# Side-chain choices in a minibinder for a Pcc1-like subunit

A phenylalanine in a loop marks this site on the target, the KEOPS complex Pcc1-like subunit from Halobacteriales. Every structure and outcome here is a computer's prediction about the interface, and none comes from an experiment.

Target sequence: MAVHATNQVEATAEIDLWVPRDTMADLESGVRTVVGDADGVETAEVTGVTDVTPRATDIRVTATVWVVLPDHEVDPEPVRETLEDGFGIMGANVLVAEAAEA

Starting binder, 87 residues: SNDPRLMRELAELLDDALDFYEVIVAELIKADRELRKKLRKFQESFIDYADEIAAYEKAGEISLSELEDLKDQFADHRREFYRLISQ

Predicted structure:
Amino acid sequence: MAVHATNQVEATAEIDLWVPRDTMADLESGVRTVVGDADGVETAEVTGVTDVTPRATDIRVTATVWVVLPDHEVDPEPVRETLEDGFGIMGANVLVAEAAEA
Amino acid sequence: SNDPRLMRELAELLDDALDFYEVIVAELIKADRELRKKLRKFQESFIDYADEIAAYEKAGEISLSELEDLKDQFADHRREFYRLISQ
Repeated sequence: MAVHATNQVEATAEIDLWVPRDTMADLESGVRTVVGDADGVETAEVTGVTDVTPRATDIRVTATVWVVLPDHEVDPEPVRETLEDGFGIMGANVLVAEAAEA
Repeated sequence: SNDPRLMRELAELLDDALDFYEVIVAELIKADRELRKKLRKFQESFIDYADEIAAYEKAGEISLSELEDLKDQFADHRREFYRLISQ
């Protein structure tokens, strides 16, 4: 595997995740928090929620998010790995990953 | 059966399961990468189990044998959890 220069990366991904039940009234904030807490993610914004399944313990959510990774490889696969390492994130499908250089 | 005694025990079991879930989450947060992968599978299984308890509670009835089976399952889940984190 070649060593990549790291960049500020902007990515759009579809995320399958668990959020705390007490966030039901503000679900997008719950998703933002879970995704933003993943190591390597600086910023997370929710651009869409496609499925919401309340469970006894948590809420299972499928959402589309836009994320900023300030020091990261631009390739979609490393971005997916970073997101899936986040607590609560069960799966990620990276749709777009781009360097955010001026 | 909608026996009030059984329904109270079921509600207590759900409370106990949800309390234990917080222990699972605490270990997930501090787990290294390899342990976290194993605990994720366990977490999903336990979430399904808690939902089964909650479904009986929503239905408003449970038989004694069903309740005892759920209690046995909880003990099994606790054993599996501590086995995983002791590896």

On the binder's first helix, V25, L28 and I29 surround that phenylalanine, target F87, while L18 and Y21 lie against target T57. The second helix runs from target E84 and D85 past M90 and W18 to R55. Each mutant is made from the best design so far, initially the starting binder, and compared with it.

## 1. R33H

What does R33H do in the binder's second helix?

Predicted binding is about the same, and the starting design stays. Histidine replaces the salt bridge to target D85 with a hydrogen bond, which suggests that either kind of polar link can serve.

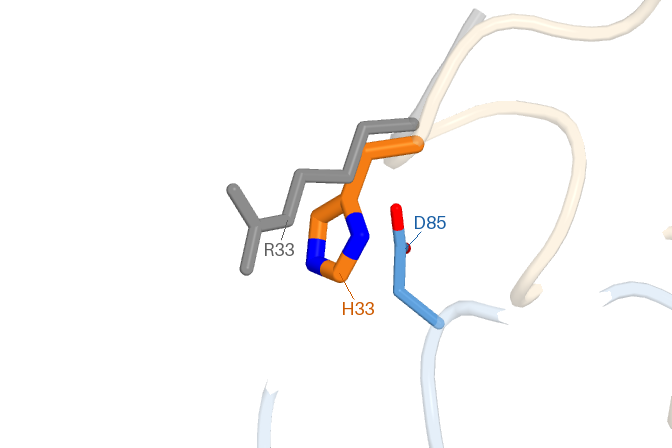
R33H beside target D85, with the old side chain gray, the new one orange and the target's residues blue. In every panel, a dashed line is a polar contact in that particular model; a bond that most other predictions lack is treated as absent in the text.

## 2. D51H

How does D51H, farther along that helix, fare?

It is predicted to bind far worse. The aspartate rests against target R55, pairs with its positive charge and hydrogen-bonds to the backbone of target A56. The mutant cannot be placed reliably, but losing the negative charge is a likely cause.

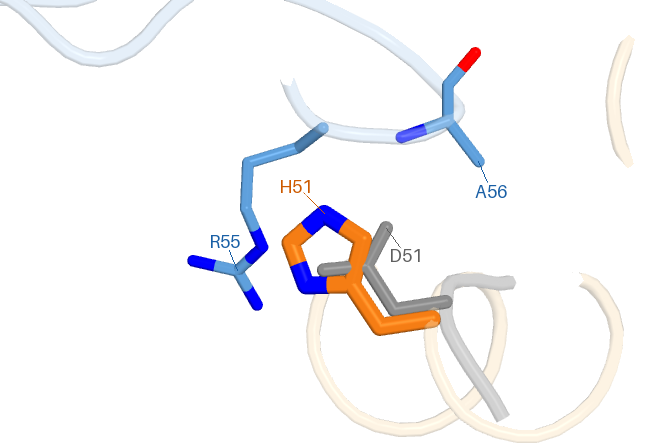
D51H laid onto the earlier design's pose, with target R55 and A56.

## 3. D51I

What if the substitution is D51I?

This is also expected to be a much weaker binder, with no dependable pose. Isoleucine's hydrocarbon side chain can form neither the salt bridge to target R55 nor the hydrogen bond to A56, which probably explains the loss.

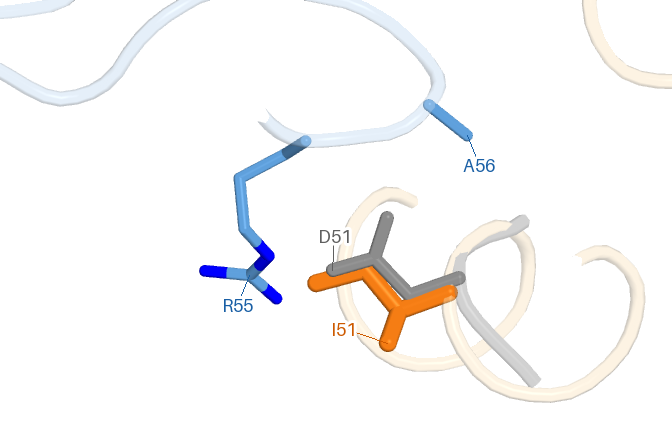
D51I overlaid on the earlier design's pose, near target R55 and A56.

## 4. R40T

What follows from R40T in the second helix?

It is predicted to weaken binding. Arginine hydrogen-bonds to the target backbone at E84 and G86. Threonine may be too short to reach, though the mutant's placement is uncertain.

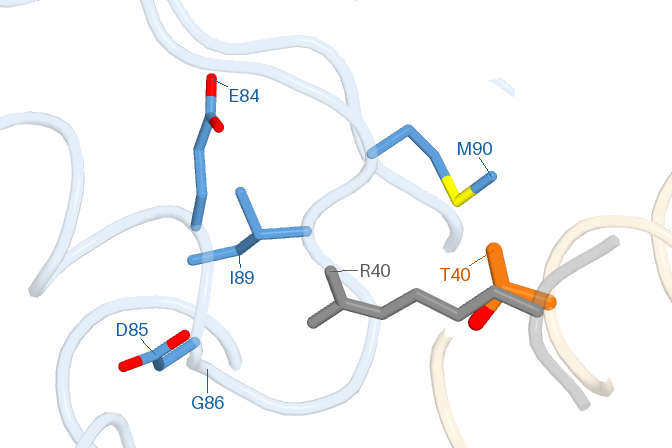
R40T with target E84, D85, G86, I89 and M90.

## 5. I47Y

How does I47Y, on the same helix, compare?

It is far inferior by the score. Isoleucine fits against target W18 and R55. No trustworthy pose emerges for the mutant, so crowding by the larger aromatic ring is only an inference.

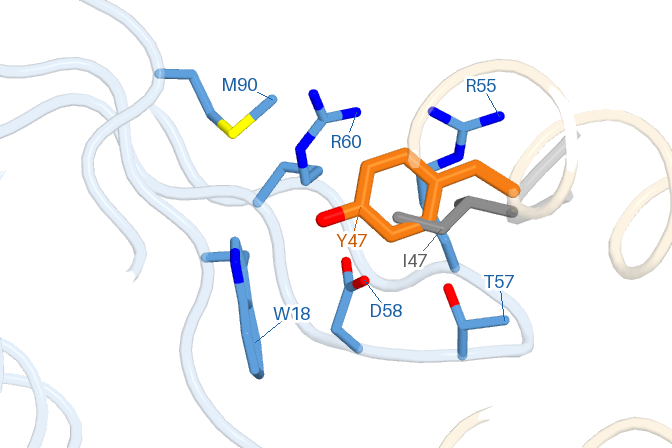
I47Y among target residues including W18, R55 and T57.

## 6. Y21H and L28F

What do Y21H and L28F do together in the first helix?

The pair is predicted to bind worse. Binder Y21 lies against target T57 and D58 and hydrogen-bonds to D58, while binder L28 touches target F87. The new contacts are uncertain, and either histidine's shorter reach or phenylalanine's bulk could be responsible.

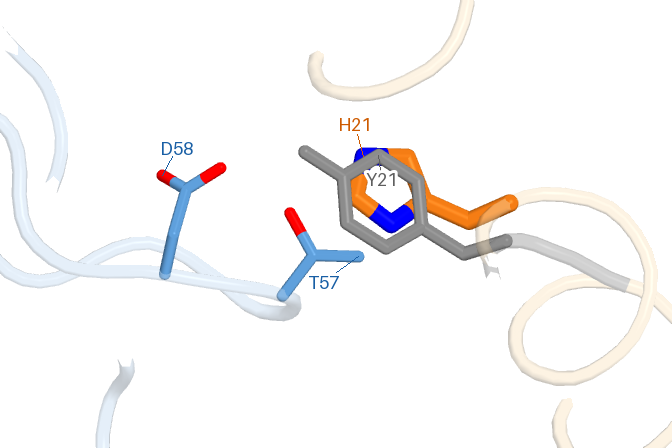
Y21H beside target T57 and D58.

## 7. I47L and D51H

What happens when I47L accompanies D51H?

A much weaker binder is expected. Both original residues contact target R55, and the mutant has no reliable placement. D51H alone is similarly costly, so this says little about leucine at binder position 47.

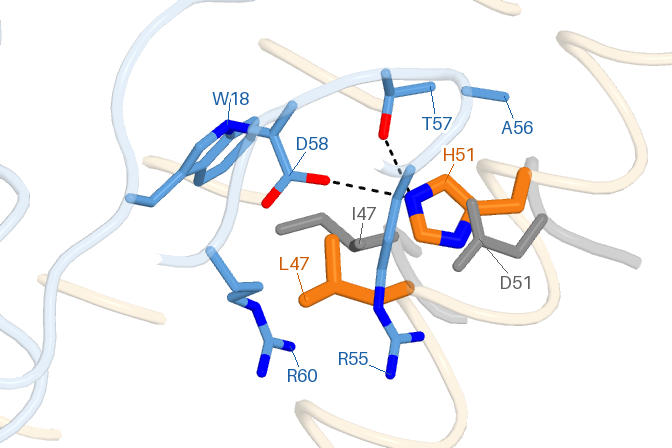
D51H and I47L with target residues including W18, R55 and A56.

## 8. Y21H and R33N

How does Y21H fare when paired with R33N?

The mutant is inferior by the score. It alters the binder's hydrogen-bond partner for target D58 and its salt-bridge partner for target D85. With both changed and the pose in doubt, their effects cannot be separated here.

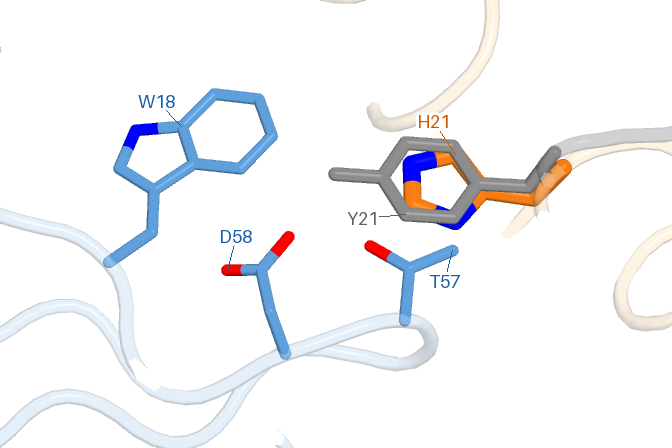
Y21H with target W18, T57 and D58.

## 9. I29R

What is the effect of I29R in the first helix?

It is predicted to strengthen binding, and the mutant becomes the best design so far. Arginine's long stem can lie against an aromatic ring, but both old and new residues touch target F87, so the contacts do not explain the gain.

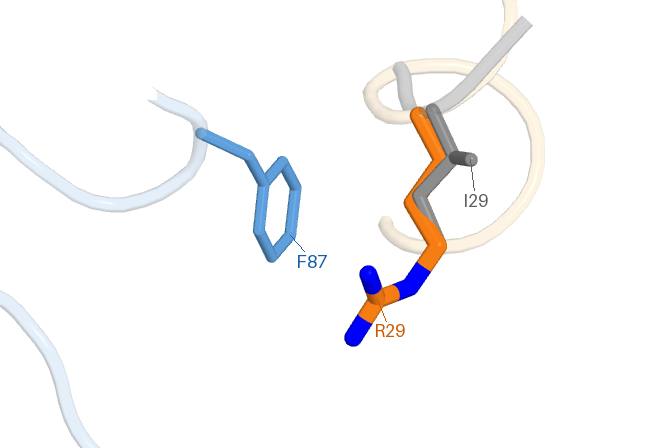
I29R next to target F87.

## 10. R36K and I47V

Where do R36K and I47V leave the design?

It is predicted to bind better, and both substitutions carry forward. Lysine keeps the hydrogen bond to the backbone of target D85. Valine retains target R55 and T57 but gives up W18, which binder V25 and Q43 now touch. Binder Y21 stops packing against target D58. The interface may be settling differently, but neither substitution can take the credit alone.

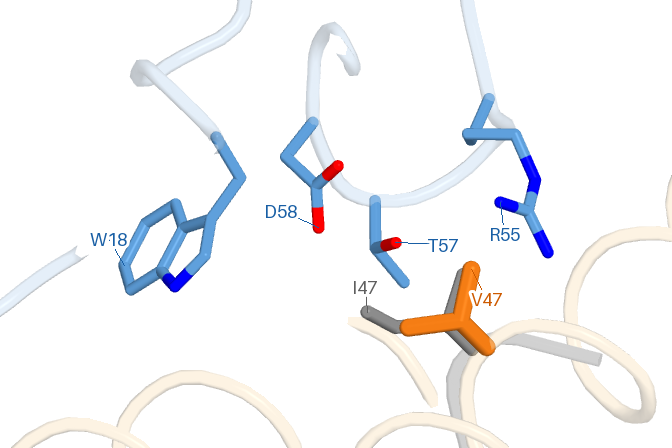
I47V with target W18, R55, T57 and D58.

## 11. R40K

What does R40K change?

A stronger binder is expected, making this the best design so far. Arginine at this stage hydrogen-bonds to the target backbone at E84, G86 and I89. Lysine keeps the E84 and I89 bonds and adds packing against target M90, perhaps a better fit for the same charge. Binder Y21 again rests on target D58, and binder V47 replaces V25 against target W18.

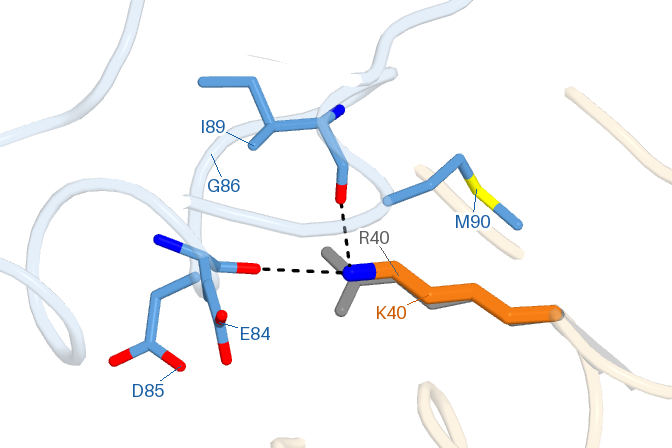
R40K with target E84, D85, G86, I89 and M90.

## 12. D51Y

How does this design respond to D51Y?

The substitution is predicted to weaken binding greatly, leaving no credible pose. Like histidine and isoleucine, tyrosine lacks the compact, negatively charged group that engages target R55 and the A56 backbone, a plausible common cause.

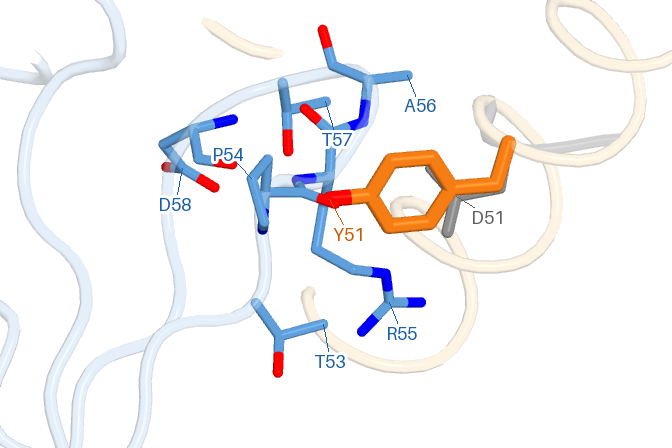
D51Y laid onto the earlier design's pose, with target residues including R55 and A56.

## 13. R29V

What comes of R29V in the first helix?

This mutant is predicted to bind far worse. Valine still touches target F87. Elsewhere, binder Q43 leaves target W18, and binder K40 gains a hydrogen bond to the backbone of target G86. These shifts hardly explain so large a drop, though arginine's length or charge may matter.

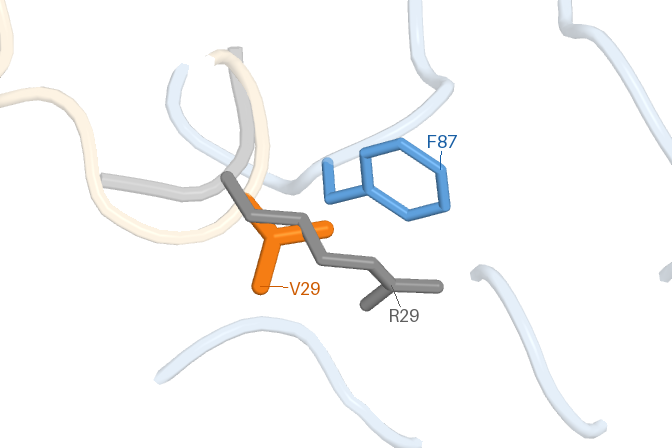
R29V next to target F87.

## 14. L28P

How does L28P, one position earlier, compare?

It is expected to be a weaker binder. Proline keeps leucine's contact with target F87, but binder R29 loses its own. Proline lacks the backbone hydrogen that helices use for bonding, so it may distort the helix and displace its neighbor.

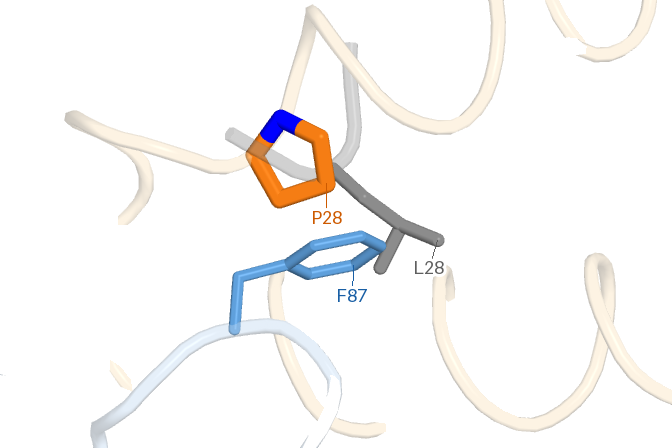
L28P beside target F87.

## 15. K40F

What happens with K40F in the second helix?

The result is inferior by the score. Phenylalanine still meets target M90 but cannot make lysine's hydrogen bonds to the E84 and I89 backbone, suggesting that packing alone is insufficient. Binder Y21, E44 and V47 also lose their packing against target D58, M90 and W18, respectively, although binder V25 regains W18.

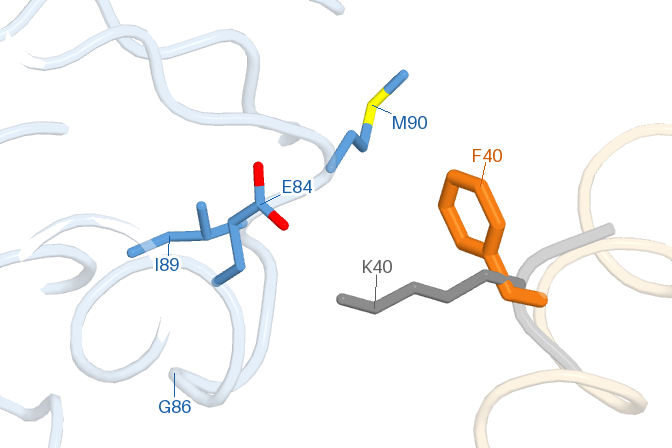
K40F with target E84, G86, I89 and M90.

## 16. R33N

What does R33N do alone?

It is predicted to weaken binding. The salt bridge to target D85 disappears, asparagine finds no lasting partner on the target, and binder Q43 slips off target W18. Since histidine reaches D85 and is tolerated in the starting design, reach may matter more than charge.

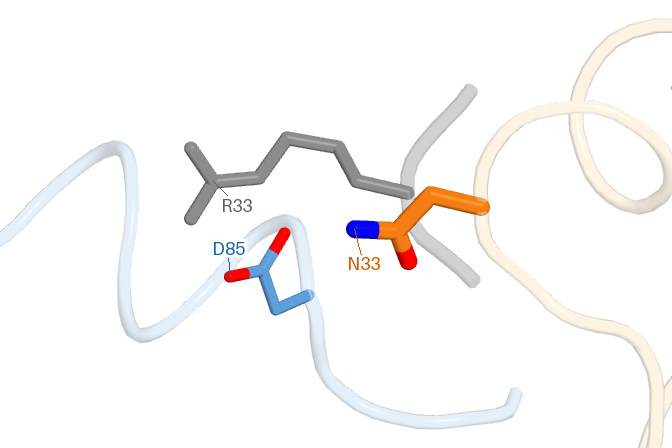
R33N near target D85.

## 17. R29N and K36H

How do R29N and K36H fare together?

A far weaker binder is expected. Asparagine stays against target F87, while histidine loses lysine's hydrogen bond to the D85 backbone and only grazes target E84, D85 and G86. That bond may matter, but R29V shows that replacing binder R29 can be costly by itself, so the cause remains unresolved.

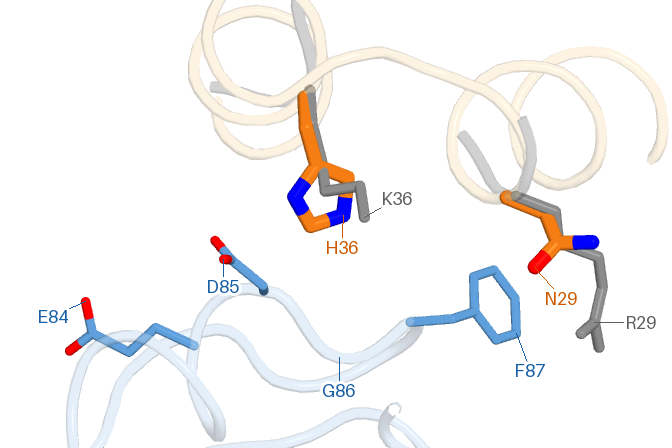
K36H and R29N with target E84, D85, G86 and F87.

## The best design and what the target wants

Mutant 11, carrying I29R, R36K, R40K and I47V, is the best overall. It is predicted to bind far better than the start, and its interface is modelled with confidence.

Final sequence: SNDPRLMRELAELLDDALDFYEVIVAELRKADRELKKKLKKFQESFVDYADEIAAYEKAGEISLSELEDLKDQFADHRREFYRLISQ

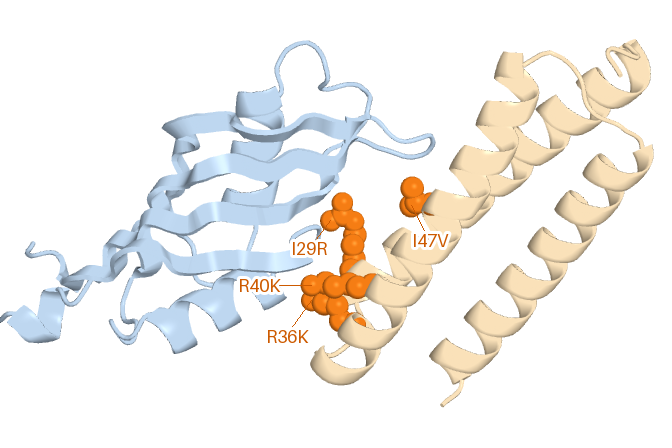
The whole final complex, with the target pale blue, the binder pale orange and the side chains that differ from the start as orange spheres.

At target R55, the predictions favor aspartate at binder position 51, where every replacement tried is very costly. Nearby, binder D48 and E44 form salt bridges with target R55 and R60, respectively, though neither is tested. A compact hydrophobic residue suits binder position 47 against target W18, with valine favored in combination with R36K. Binder Y21 supplies packing and a hydrogen bond at target D58, but is never changed alone.

Around target F87, the predictions favor leucine at binder position 28 and arginine at 29. Long hydrogen-bond donors suit the neighboring stretch: arginine or histidine at binder position 33 for the side chain of target D85, and lysines at 36 and 40 for the target backbone. In the binder, the predictions argue against losing the acid at 51, or placing tyrosine at 47, proline at 28, valine at 29, asparagine at 33, or threonine or phenylalanine at 40.